Point mutations in a minibinder against an ester cyclase

The target was an ester cyclase from Actinomycetota.

Target sequence: MEDTRAEDVMRAMVTMFASGDPSLATDFVDESYLDHQGLGEGPLRGVHGFAFVVRTNFASYRDLDVRIEDLFASGDRVVARITWQGHRINGEYVVRRTIDILRIENGRAVEHWGAAS

Starting binder sequence: MSEEAEKKKREAARKLRRIVRANPGDPYKIAKAEDEFDKSMEELGLLEPPPFTSRKEIQKIVEED

All structures and binding effects described here were predicted by computation, and none was measured.

The starting binder served as the first template. P27N replaced a proline in its second helix that rested against target T56, A59 and S60. Carrying P27N, the binder was predicted to attach far less firmly, and the template was kept. No reliable bound structure emerged, possibly because a polar amide suited this patch less well than the compact proline ring.

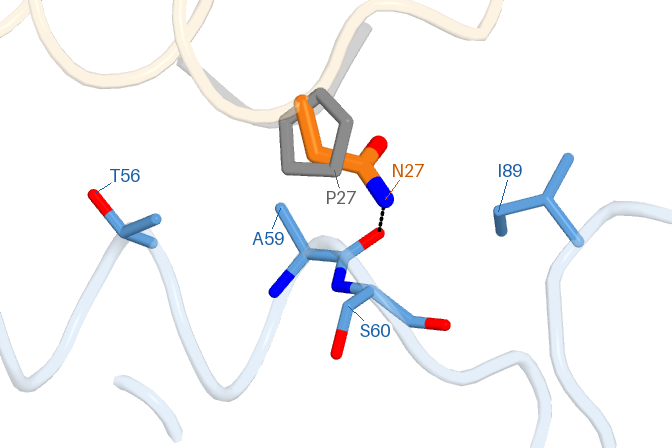
Binder mutation P27N beside target T56, A59, S60 and I89, with the old side chain in gray, the new one in orange and target residues in blue. The close-ups each come from a single predicted structure, whose polar contacts are dashed; the text follows the consensus of the predictions, so the two can differ.

D35E lengthened a second-helix aspartate that grazed target H48 and R55. When modeled, it appeared to enhance binding, and this variant became the template. The glutamate only brushed target F52 and R55. Its longer reach may have placed the negative charge better near the arginine, although the contacts did not clearly explain the gain.

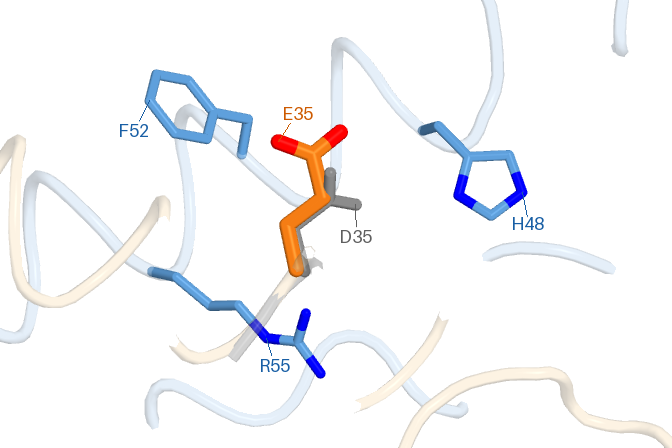
Binder mutation D35E with target H48, F52 and R55.

E35F exchanged that glutamate, in marginal contact with target F52 and R55, for an aromatic residue. On introducing it, we saw much looser predicted binding, so binder E35 stayed. The binder could not be placed with confidence. A bulky, uncharged ring probably suited the surroundings of target R55 less well than either acid.

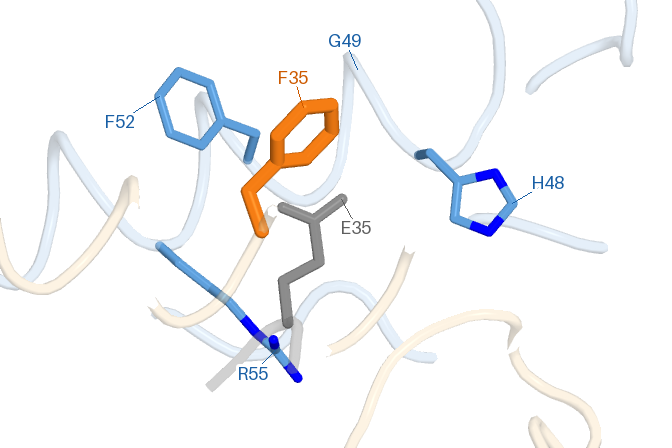
Binder mutation E35F with target H48, G49, F52 and R55.

P50G removed a proline in the binder's loop that lay against target S23. With P50G present, the binder's hold was predicted to tighten, and the template became D35E/P50G. The glycine made no persistent target contact, but binder Y28 gained packing against target T56. A more flexible loop may have let the rest of the interface settle better.

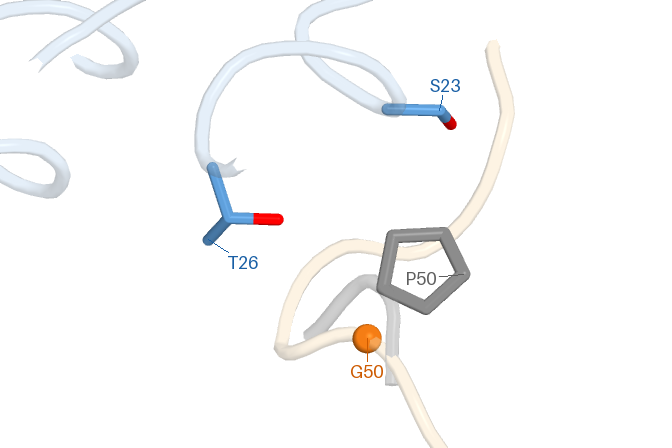
Binder mutation P50G with target S23 and T26.

F52W enlarged the binder's loop phenylalanine, which sat among target P22, V47, H48 and A51. What it produced was far weaker computed binding, and it was discarded. The tryptophan kept those neighbors and also reached target S23, A25 and R55. More contact thus did not mean a better fit, perhaps because the larger ring crowded the site.

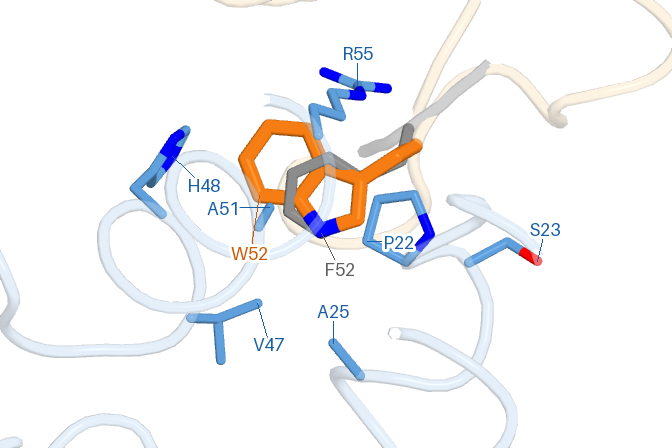
Binder mutation F52W with target P22, S23, A25, V47, H48, A51 and R55.

Y28V shortened a second-helix residue that leaned on target L39, F52 and T56. Carrying Y28V, the binder was expected to attach much less firmly, and the tyrosine was retained. The complex had no dependable predicted arrangement. Valine probably could not cover the surface spanned by the aromatic ring, and its branched side chain is also less favorable in helices.

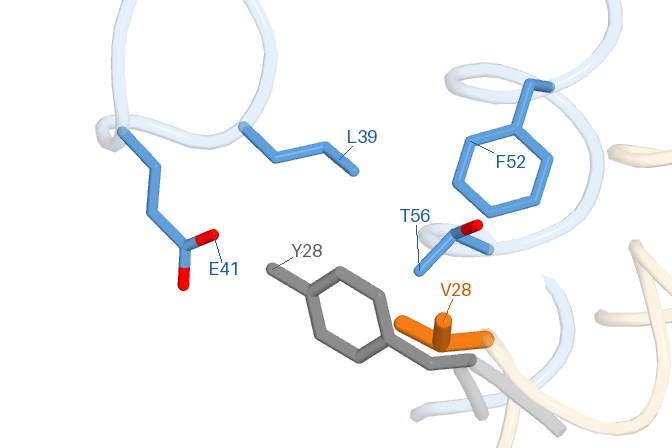
Binder mutation Y28V, laid onto the template's pose, with target L39, E41, F52 and T56.

A31E placed an acid where a second-helix alanine nestled against target F52, R55 and T56. In the model, it appeared to impair binding severely and was not adopted. No convincing binding mode was found. Despite the nearby arginine, the position likely offered too little room and water for a charged side chain.

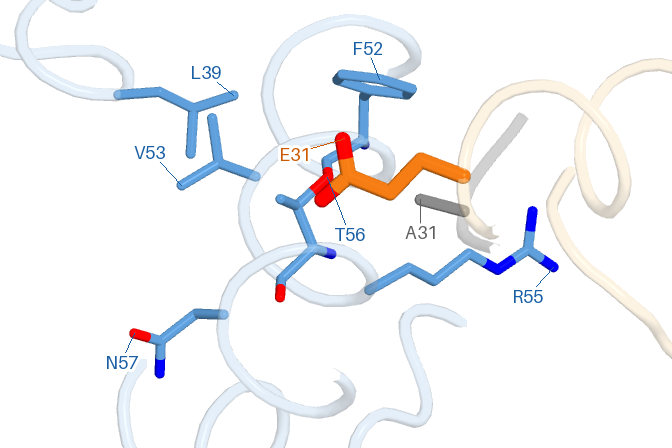
Binder mutation A31E, laid onto the template's pose, with target residues including F52, R55 and T56.

K32V replaced a second-helix lysine that only skimmed target F52. When we introduced it, the prediction was looser binding, and the lysine stayed. The valine did pack against target F52, so the contacts did not explain the loss. Its lower helix propensity or the missing charge may have outweighed that packing.

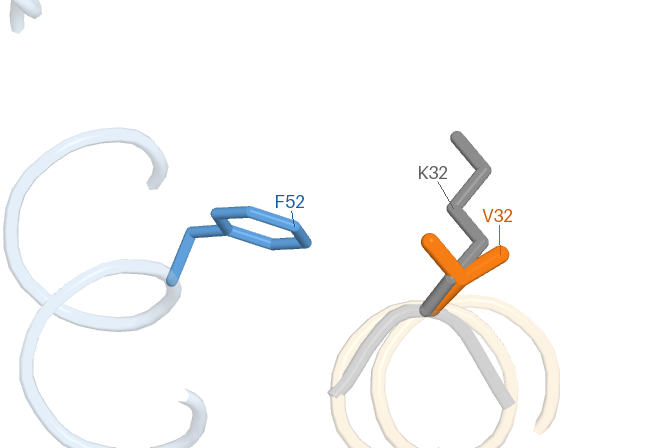
Binder mutation K32V with target F52.

F52E put a carboxylate in place of the binder ring lodged among target P22, V47, H48 and A51. With this mutation present, the modeled hold loosened greatly, leaving the template unchanged. The binder's position became uncertain, consistent with the cost of bringing a charge into a largely nonpolar site.

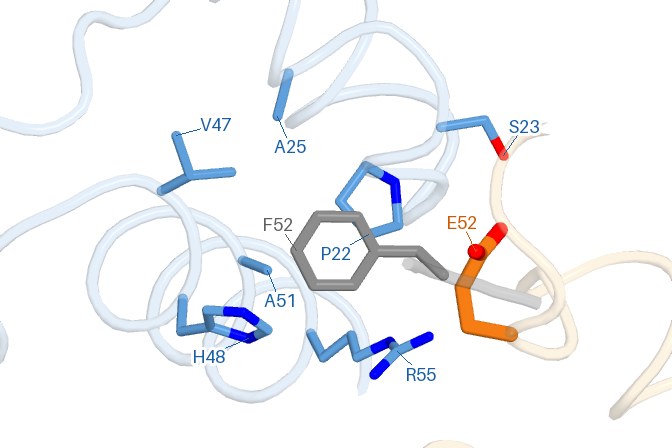
Binder mutation F52E, laid onto the template's pose, with target residues including P22, V47, H48 and A51.

F52S substituted a small polar residue for the same phenylalanine, whose neighbors included target P22 and V47. What it produced was much weaker predicted binding, and it was set aside. The serine merely grazed target S23. Binder E35 gained a hydrogen bond to target H48 and packing against target A51 and F52, while binder P27 lost its packing against target T56. This rearrangement apparently could not compensate for the missing ring.

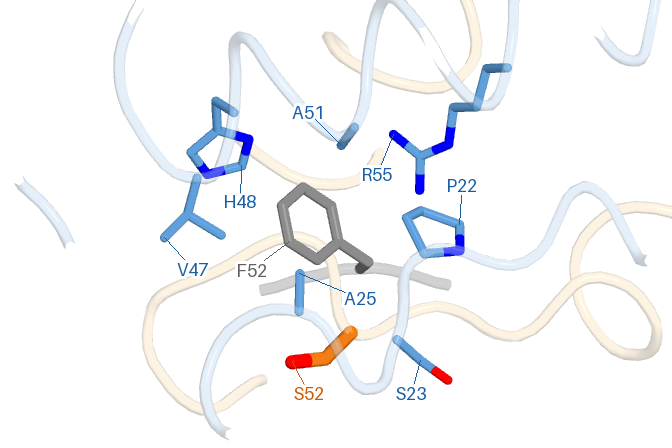
Binder mutation F52S with target P22, S23, A25, V47, H48, A51 and R55.

A31W introduced a large aromatic group at the alanine facing target F52, R55 and T56. Carrying A31W, the binder was computed to attach far less firmly, so the alanine remained. No trustworthy complex was obtained. Together with A31E, this suggested that the helix approached the target too closely here for a large side chain, whether charged or nonpolar.

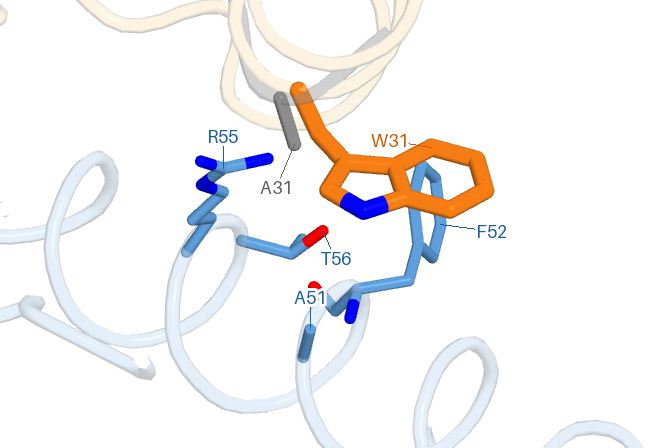
Binder mutation A31W, laid onto the template's pose, with target A51, F52, R55 and T56.

R55F altered an arginine in the binder's third helix. That residue packed against target G20, D21 and F58, hydrogen-bonded to the backbone of target G20 and formed a backbone hydrogen bond with target D21, but it also lay near the like charge of target R55. As modeled, the mutation appeared to impair binding greatly and was dropped. The bound arrangement was unresolved. Losing the arginine's polar interactions probably cost more than any relief from repulsion returned.

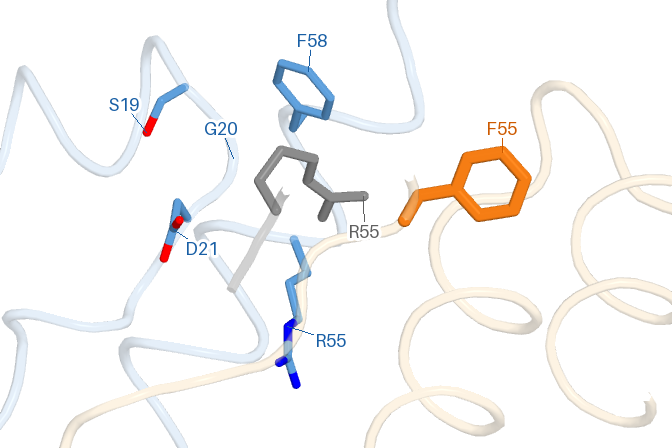
Binder mutation R55F, laid onto the template's pose, with target S19, G20, D21, R55 and F58.

Y28G removed the binder side chain that covered target L39, F52 and T56. On introducing it, we saw far looser computed binding and kept the template. As with valine, no reliable placement emerged. Both results pointed to a need for the ring, and glycine may also have destabilized the helix.

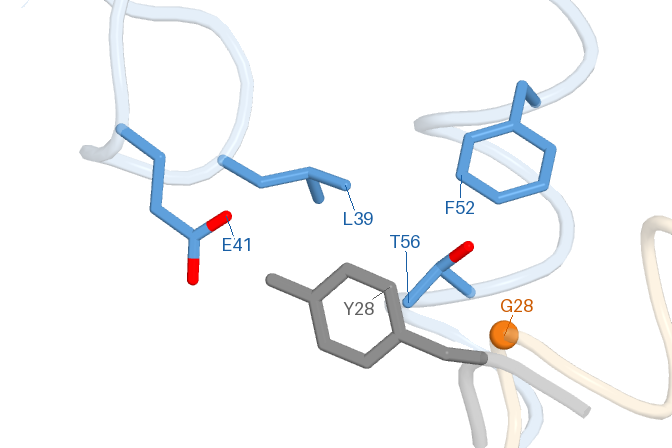
Binder mutation Y28G, laid onto the template's pose, with target L39, E41, F52 and T56.

R55M put a flexible, neutral chain in place of the binder arginine contacting target G20, D21 and F58. With R55M present, the hold was predicted to loosen sharply, and the arginine was retained. The model gave no well-defined complex. Methionine, like phenylalanine, lacks the guanidinium group, suggesting that nonpolar packing alone was insufficient here.

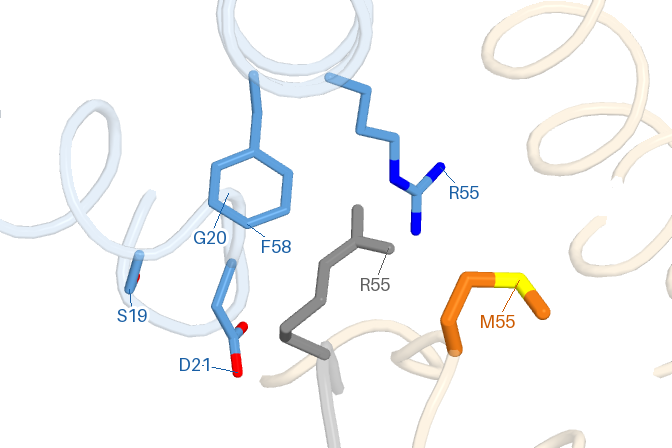
Binder mutation R55M, laid onto the template's pose, with target S19, G20, D21, R55 and F58.

P51K replaced a binder loop proline that rested on target T26. What it produced was tighter predicted binding, and it joined the template. The lysine hydrogen-bonded to target T26, and binder K32 now packed against target F52. The new bond, a less constrained loop or both may have contributed.

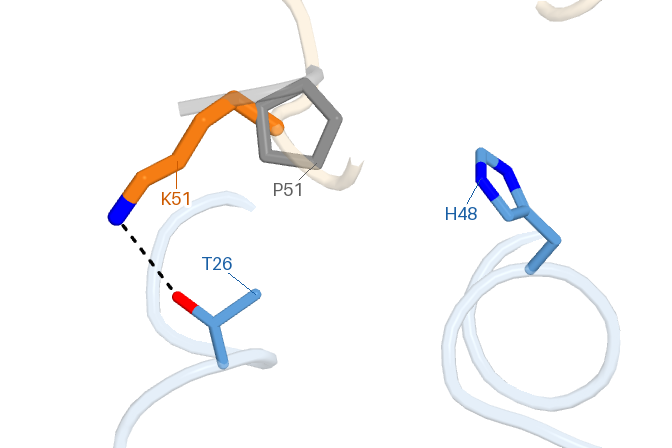
Binder mutation P51K with target T26 and H48.

K51T exchanged that lysine, with its hydrogen bond to target T26, for a shorter polar residue. Carrying K51T, the binder was predicted to attach about as firmly, and the template kept K51. The threonine made only glancing contact with target T26. The earlier gain may therefore have owed more to removing proline than to the hydrogen bond.

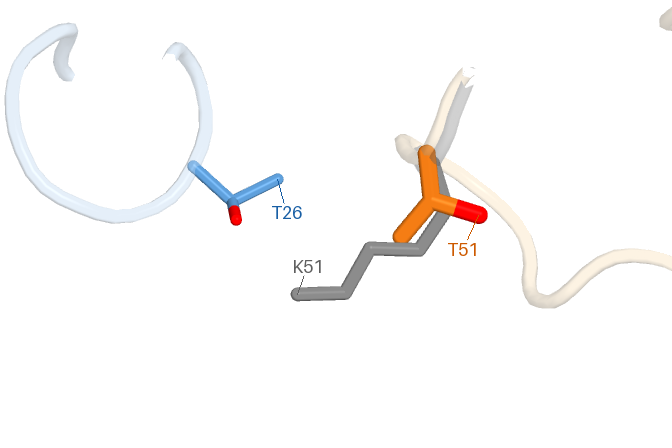
Binder mutation K51T with target T26.

The best design overall was D35E/P50G/P51K. It was predicted to bind far better than the starting binder, and its interface was modeled with confidence.

Final binder sequence: MSEEAEKKKREAARKLRRIVRANPGDPYKIAKAEEEFDKSMEELGLLEPGKFTSRKEIQKIVEED

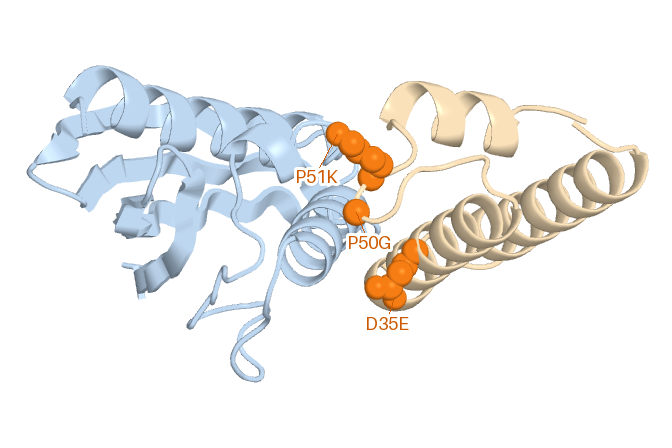
The final complex, with the target in pale blue, the binder in pale orange and the residues changed by D35E/P50G/P51K as orange spheres.

Taken together, the predictions favored an interface carried by binder positions 27, 28, 31, 52 and 55. On the second helix, they preferred a compact proline at 27 against target T56, A59 and S60, an aromatic tyrosine at 28 against target F52, and a small alanine at 31. Binder position 52 was best served by phenylalanine among target P22, V47, H48 and A51, and binder position 55 by an arginine bonding to the target loop at G20 and D21. Other modeled contacts went untested: binder I30 packed against target A59, while target R55 formed salt bridges with binder E34 and D38 and a backbone hydrogen bond with binder T53.

Around this core, the predictions favored glutamate at binder position 35, glycine at 50, and lysine or threonine at 51. They argued against prolines at those two loop positions, valine at 32 and phenylalanine at 35. Within the binder's core, they disfavored asparagine at 27, shrinking 28, enlarging 31, making 52 larger or polar, and making 55 nonpolar.